# Side-chain changes in a minibinder against a DUF4058 protein

The target, a DUF4058 domain-containing protein from Planctomycetia, posed a problem of mixed chemistry. Its site combined exposed backbone, hydrophobic side chains and acidic groups, all to be matched by one 93-residue minibinder. Nothing was measured in a lab, so every structure and outcome here was computed.

Target sequence: MRREYGFDVPLKIGTMSVLETVGSNRMPMHDWGRVESGVYHDFHTACITQLRNALNDGLPPKDFYALGEQRAGDYVPGVLTLKTTDSTGVEYIPEGGGSEPVAIAEAPPKVSLTQEATQNANHYLGKQRQIAIRHVTGDRVVALIEIVSPENKHSQRSVDEFVHKVASAIEDGVHVMVIDLFAPGTFDPKGMHGAVWFNFFGENYEPPAGRPLTLVLYLASQQKAYVEPYAIGSSLIDMPLFLTRDHYIPVPLESTYKMAYRGVPMRWKSVIEGTHPG

Starting binder: MEINVRDGRKNYYANLLLKYALDGRLIDVKRKSVRKFGDVRVFEYEAKIKDDDDDEEKTVKYLVLAREKEDGRIKLMLFRNASPEKALEKFLS

This is the structural model for those sequences.
Amino acid sequence: MRREYGFDVPLKIGTMSVLETVGSNRMPMHDWGRVESGVYHDFHTACITQLRNALNDGLPPKDFYALGEQRAGDYVPGVLTLKTTDSTGVEYIPEGGGSEPVAIAEAPPKVSLTQEATQNANHYLGKQRQIAIRHVTGDRVVALIEIVSPENKHSQRSVDEFVHKVASAIEDGVHVMVIDLFAPGTFDPKGMHGAVWFNFFGENYEPPAGRPLTLVLYLASQQKAYVEPYAIGSSLIDMPLFLTRDHYIPVPLESTYKMAYRGVPMRWKSVIEGTHPG
Amino acid sequence: MEINVRDGRKNYYANLLLKYALDGRLIDVKRKSVRKFGDVRVFEYEAKIKDDDDDEEKTVKYLVLAREKEDGRIKLMLFRNASPEKALEKFLS
Repeated sequence: MRREYGFDVPLKIGTMSVLETVGSNRMPMHDWGRVESGVYHDFHTACITQLRNALNDGLPPKDFYALGEQRAGDYVPGVLTLKTTDSTGVEYIPEGGGSEPVAIAEAPPKVSLTQEATQNANHYLGKQRQIAIRHVTGDRVVALIEIVSPENKHSQRSVDEFVHKVASAIEDGVHVMVIDLFAPGTFDPKGMHGAVWFNFFGENYEPPAGRPLTLVLYLASQQKAYVEPYAIGSSLIDMPLFLTRDHYIPVPLESTYKMAYRGVPMRWKSVIEGTHPG
Repeated sequence: MEINVRDGRKNYYANLLLKYALDGRLIDVKRKSVRKFGDVRVFEYEAKIKDDDDDEEKTVKYLVLAREKEDGRIKLMLFRNASPEKALEKFLS
């Protein structure tokens, strides 16, 4: 057994108690549904910046670095091109045949971010910042951190686009952390993790009673997910982020949340905290 | 459950095709396996669906076969209660 400081330390799947802080002045996670999305977006930008700074302070600088990156996104159109002749839906083939397809479809190619940035579609679609952790050799992406915004949940298309982005990254061998600060909504009734879990793993997720929000790490190299359900009013925990197959760092979610929240104007802190009646 | 994470886009579009084909009748679904035949992936599902006539649930096996083409497009086919061998034969024809 080696030291817990990250040098060839075996990952412990499950609860990451060694990464939690104890006895600090912990800030409860707030109900961001109480304010307009513009206020949240300002906070989101600050959160990305603080998290990137904290990560670069903790990463081995000769090997890895973190950047806040803006991507056009891999647009997942609800655009399967169907080859069936059924204009009302897919024609169902009775049991017993089995050799004829029920449906035929074609999915569009993945468009590189560089090519996407030059298209007019980027001017009409919202872009989200994420954090990419890159290895200095070839600047290859090894991990992503995504912080969910209300725009990701406002339509079925937006949820599908987010799921596609996560699924595509995992397929490329990239670890993905998803930080969801919002309760499940109409288009993600089990939360964004629930949407990813079903659409990537084919399994249903049921949030525990009283803890409807999620922090999750998708482990591309180990084909597993670490899920931390939580509630508004609890403090965020530090989550592990894998950099290689066997090595991870703690992501200091509570402290960076606290630093970002300090910058929220008092006008809006009063609304978020419930000290100003509407 | 062990999942081949290198198939993320194929997984996504396979699930999307299944959702579309069942058009709101899907009650629950489990992915039973993912098999690899060369560059073709065979996704096997067990789906609980609502019968159109009497709202009774029934469990049906589906396969989605997927292959990424050289241009990056993904060809997909959905089969009901098919053997993987016959589905693959049709997919490649």

At the start, the binder's first helix lay against target helices and loops, while its fourth strand paired with the target strand V102 to A107.

## 1. Position 12

The predicted binding call for Y to F at position 12 was a gain. In the first helix, Y12 had packed against target D160, V163 and H164 and hydrogen-bonded to the D160 backbone. F12 gave up that bond, kept the packing and bonded to target N199 through its own backbone. The ring, it seemed, mattered more than the hydroxyl. The change was carried forward.

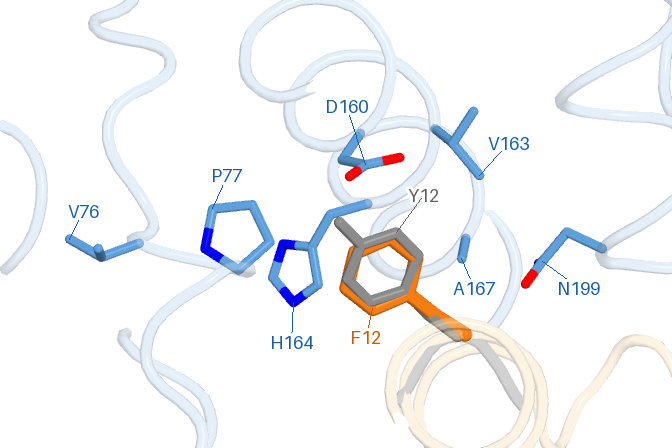
Y to F at position 12 near target D160, V163, H164 and N199, with the old side chain gray, the new one orange and target residues blue. Dashes in these pictures mark polar contacts in a single prediction; the text counts only contacts that most of the models share.

## 2. Positions 2, 3 and 31

Carrying E to R at position 2, I to L at position 3 and R to F at position 31, the binder was predicted to bind far more strongly than the best design so far. In the opening loop, neither residue at position 2 held a steady contact, and L3 packed on target F200 and F201 as I3 had. On the first strand, F31 stayed against target G202 but lost the hydrogen bonds R31 had made to the backbone there. Elsewhere, binder R80 gained bonds to the backbone of target G96 and G98. No single change could be credited, and all three were kept.

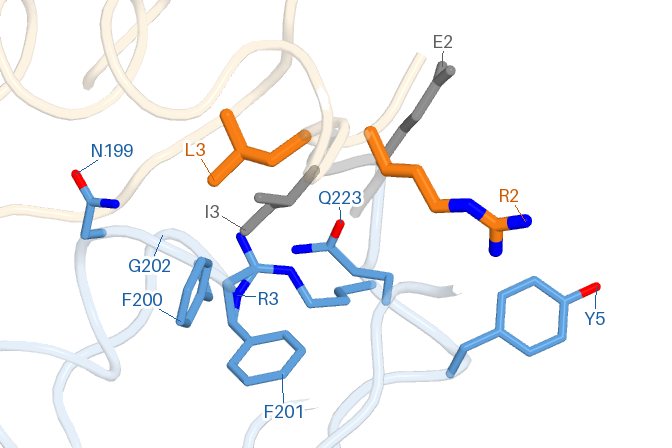
I to L at position 3 and E to R at position 2, with target F200, F201, G202 and Q223.

## 3. Position 6

In a word, the prediction for R to A at position 6 was worse, though with some doubt. This helix arginine had only grazed target E171, and alanine made no lasting contact. Removing a positive charge near that acid may have cost a little. The change was dropped.

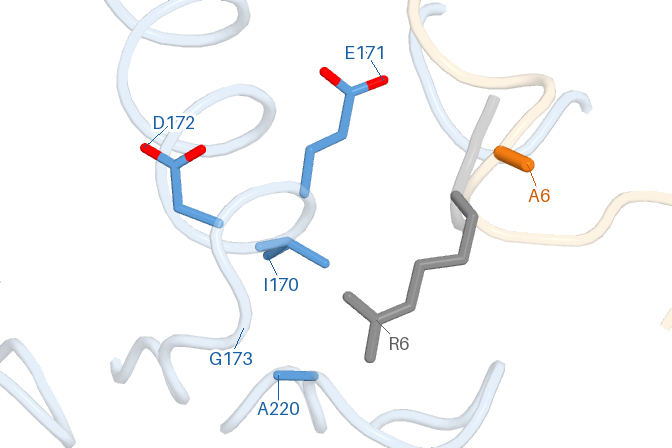
R to A at position 6, with target I170, E171 and D172.

## 4. Positions 2, 12 and 81

After R to Q at position 2, F to G at position 12 and N to Q at position 81, predicted binding was far worse than for the best design so far. No reliable bound arrangement emerged. Loop residues R2 and N81 had made little or no contact, so the loss of the F12 ring was the likeliest cause, though this variant did not isolate it. None was kept.

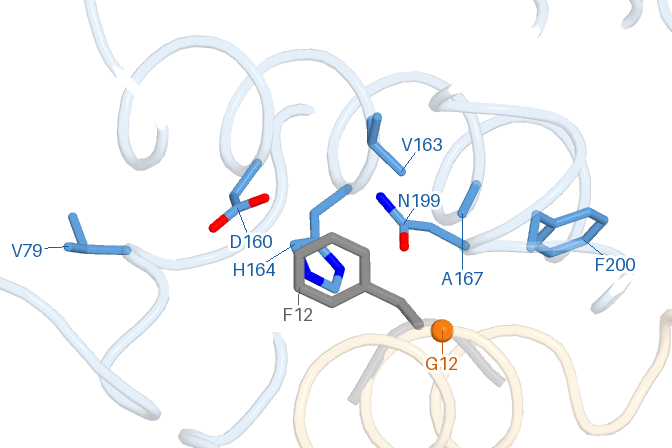
F to G at position 12, with target D160, V163, H164 and N199.

## 5. Position 7

With D to L at position 7, the modelled association was strongly disfavored, and the binder could not be placed with confidence. D7, in the first helix, had merely brushed target E171, so its contacts did not explain the loss. Aspartate stayed.

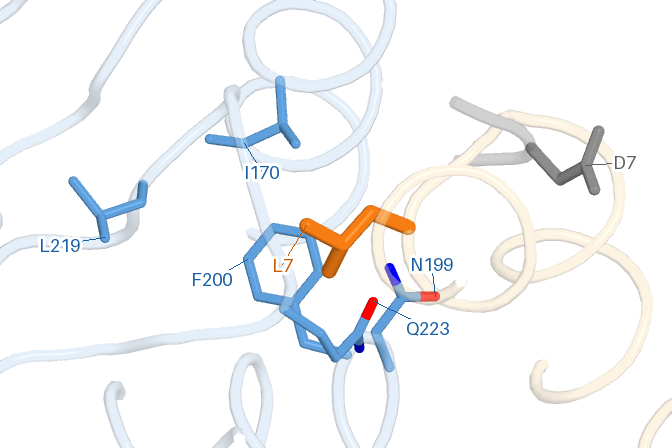
D to L at position 7, laid onto the earlier design's pose near target I170, N199 and F200.

## 6. Position 9

Under R to Q at position 9, the predicted interface became far weaker. From the first helix, R9 had packed on target K110 and E171 and hydrogen-bonded to the P108 backbone. Q9 kept the packing and bonded to target H164 and E171, but the P108 bond vanished, as did binder R73's packing on P108 and P109. Arginine's reach and charge probably suited this gap between a loop and an acid, and it was retained.

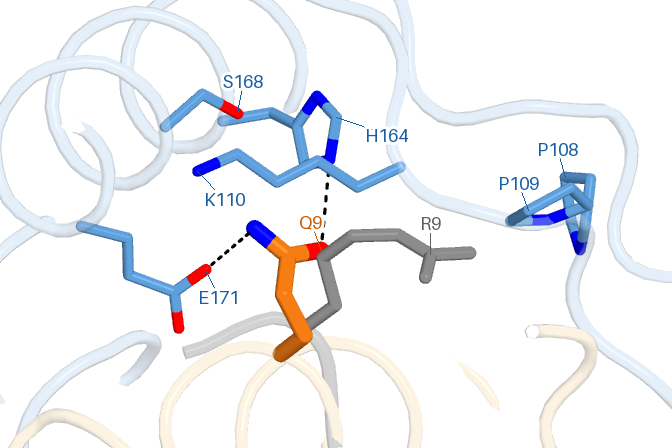
R to Q at position 9, with target P108, K110, H164 and E171.

## 7. Position 16

The computed call for L to S at position 16 was a large loss. L16, in the first helix, had lightly touched target L82 and D160, and serine grazed only L82. Such light contacts hardly explained the result, though leucine may have shielded the interface from water or steadied the helix. The change was discarded.

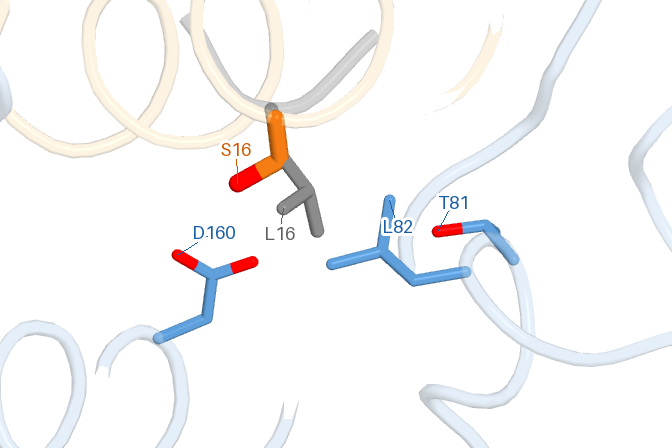
L to S at position 16, with target T81, L82 and D160.

## 8. Position 1

Carrying M to S at position 1, the binder had a weaker predicted interaction than the best design so far. Neither terminal residue held a steady contact, so there was no direct explanation, although binder R80 lost its bond to target G96. Methionine stayed.

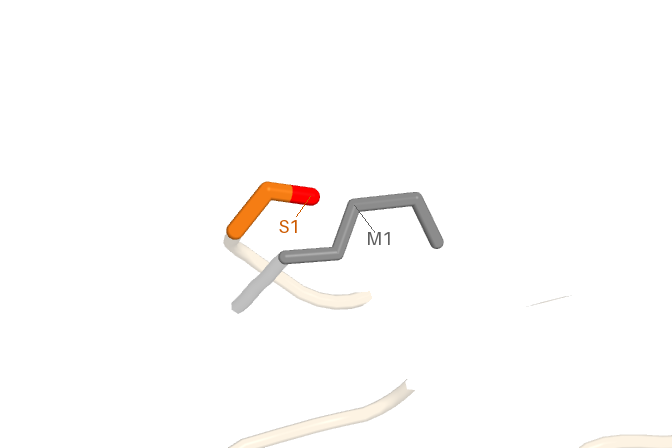
M to S at position 1, with the old binder laid onto the new pose and no target residue close enough to draw.

## 9. Position 16

The short verdict on G in place of L at position 16 was a far worse prediction. Glycine traded leucine's light contacts for a glancing one with target V79. Like serine, it lacked hydrophobic bulk and favors helices less than leucine, and either shortcoming could have mattered. Leucine was retained.

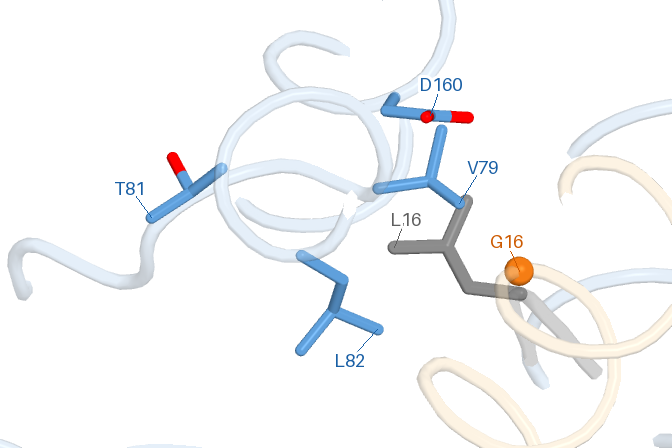
L to G at position 16, with target V79, L82 and D160.

## 10. Position 90

After K to Y at position 90, predicted binding was worse. K90, in the second helix, had formed a salt bridge with target E100 and packed on P101. Tyrosine packed on both but could not pair charges, and binder R80 lost its contacts with target G96, G98 and V102. The positive charge appeared to help hold this loop, and lysine stayed.

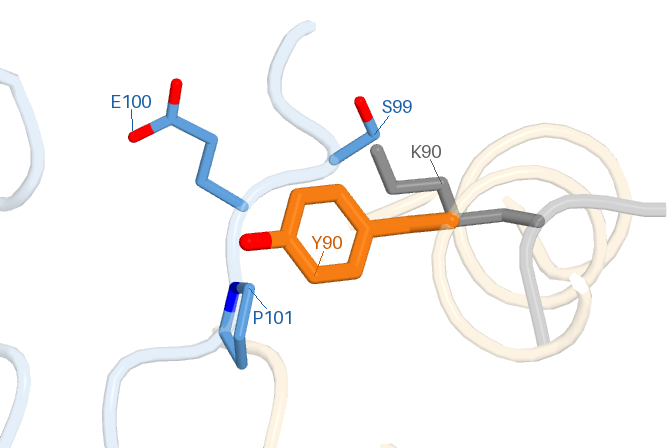
K to Y at position 90, with target S99, E100 and P101.

## 11. Positions 15, 20 and 81

With N to S at position 15, Y to F at position 20 and N to K at position 81, the modelled association was disfavored. In the first helix, S15 kept the hydrogen bond to target N199 but lost N15's packing on F198. F20 still met target L82 and added D86, S87, V90 and Y92, while position 81 still only skimmed G98. Broader contact did not bring a gain, and the blame could not be assigned. All three were dropped.

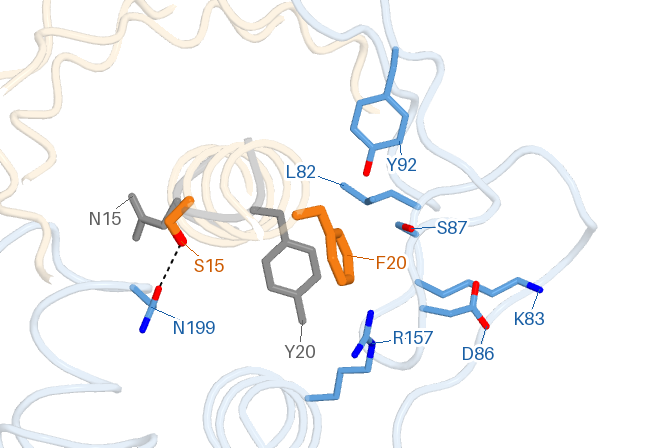
Y to F at position 20 and N to S at position 15, with target L82, D86, S87, Y92 and N199.

## 12. Position 12

Under F to S at position 12, the predicted interface became far weaker, with no dependable binding geometry. A small polar side chain presumably could not replace the ring against target D160, V163 and H164. This lone change fitted the suspicion raised by variant 4, and phenylalanine stayed.

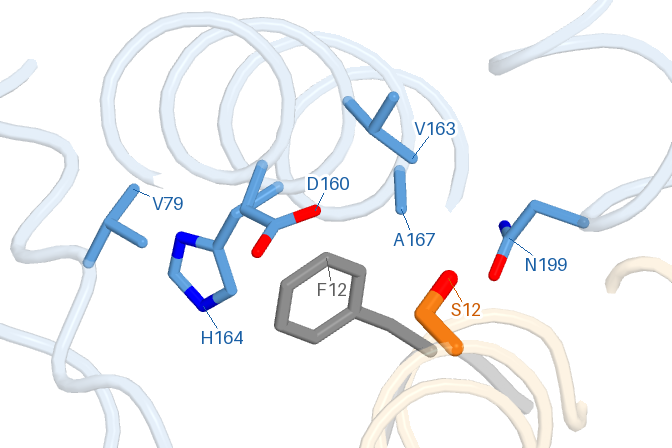
F to S at position 12, laid onto the earlier design's pose near target D160, V163 and H164.

## 13. Positions 13, 15 and 17

The predicted call for Y to T at position 13, N to M at position 15 and L to Y at position 17 was a large loss. No trustworthy complex was found. Y13 had packed on target L82, A107 and H164, N15 had bonded to N199, and L17 had rested on V90 and A105. Lost packing, a lost bond or crowding could each have disrupted this helix's fit. None was kept.

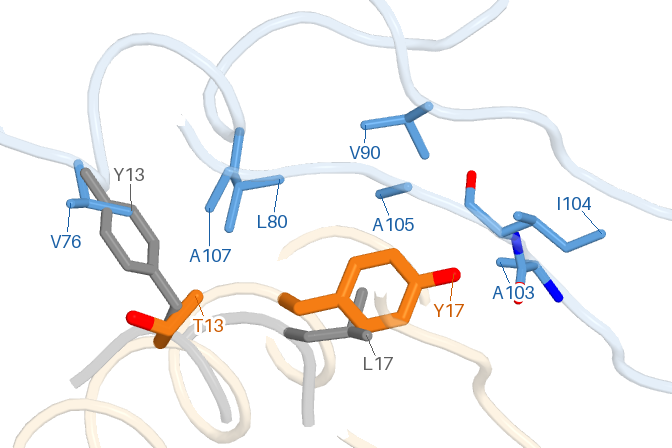
L to Y at position 17 and Y to T at position 13, with target L80, V90, A105 and A107.

## 14. Position 76

Carrying L to V at position 76, the binder was predicted to bind more weakly. On the fourth strand, valine preserved both the backbone pairing and the packing with target A105. Binder L17, however, shifted from target A105 to A103, hinting that the shorter side chain altered the surrounding fit. Leucine stayed.

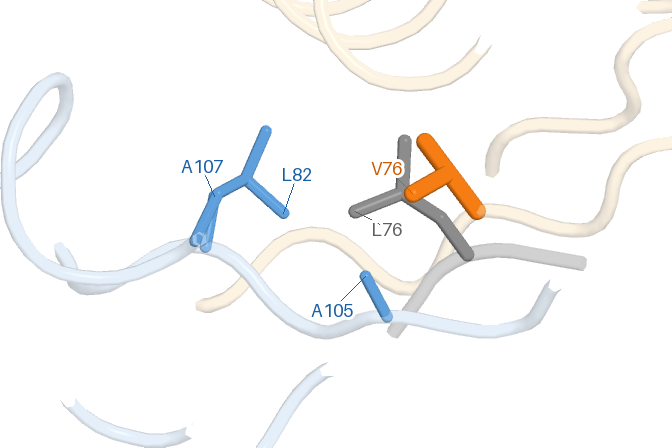
L to V at position 76, with target L82, A105 and A107.

## 15. Position 19

In a word, the prediction for K to R at position 19 was better. K19, in the first helix, had held no steady contact in the best design so far. R19 packed on target Q156, formed a salt bridge with D160 and hydrogen-bonded to N199. Lysine had reached N199 in several poorer variants, so the advantage probably lay in arginine's broad guanidinium group engaging D160 as well. The change was kept.

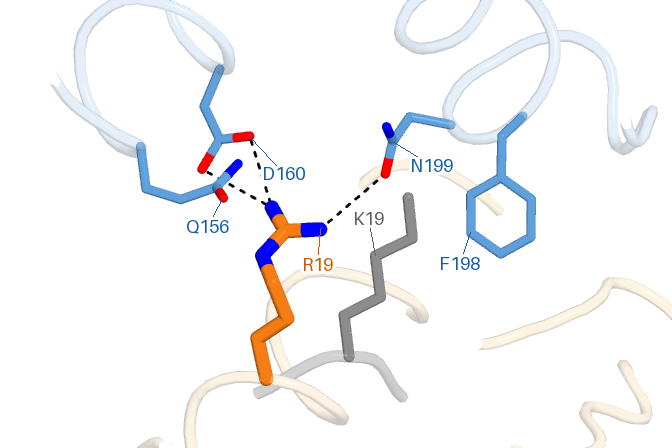
K to R at position 19, with target Q156, D160, F198 and N199.

## The resulting design

Variant 15 was the best overall, predicted to bind far better than the start through a confidently modelled interface. It carried R2, L3, F12, R19 and F31.

Final binder: MRLNVRDGRKNFYANLLLRYALDGRLIDVKFKSVRKFGDVRVFEYEAKIKDDDDDEEKTVKYLVLAREKEDGRIKLMLFRNASPEKALEKFLS

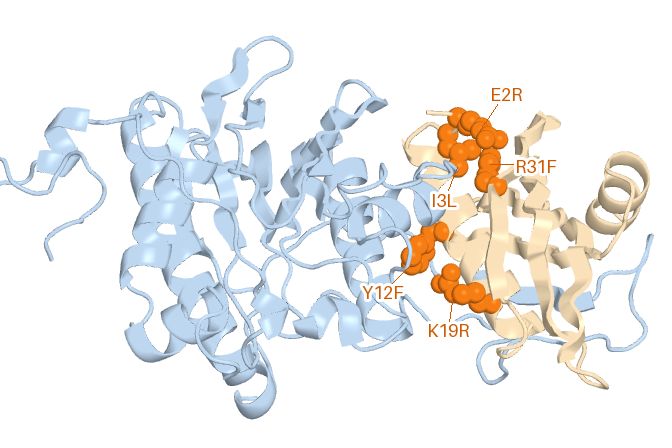
The whole final complex, with the target pale blue, the binder pale orange and side chains that differ from the start as orange spheres.

## What the predictions favored

The binder's first helix carried much of the interface. The predictions favored phenylalanine at position 12 against target V163 and H164, and leucine at 16 near target L80 and L82. They also favored positive side chains near target acids: arginine at 9 by E171 and the P108 backbone, arginine at 19 by D160, and lysine at 90 by E100.

Binder positions 74, 76 and 78 paired with the target strand, with leucine preferred over valine at 76. R2, L3 and F31, near target F198 to E203, were supported only as a group.

The changes to avoid were small side chains at 12 or 16 and the uncharged replacements tried at 9 and 90. Sparse contact was no guarantee that a residue could be swapped, since replacing M1 or D7 also weakened predicted binding.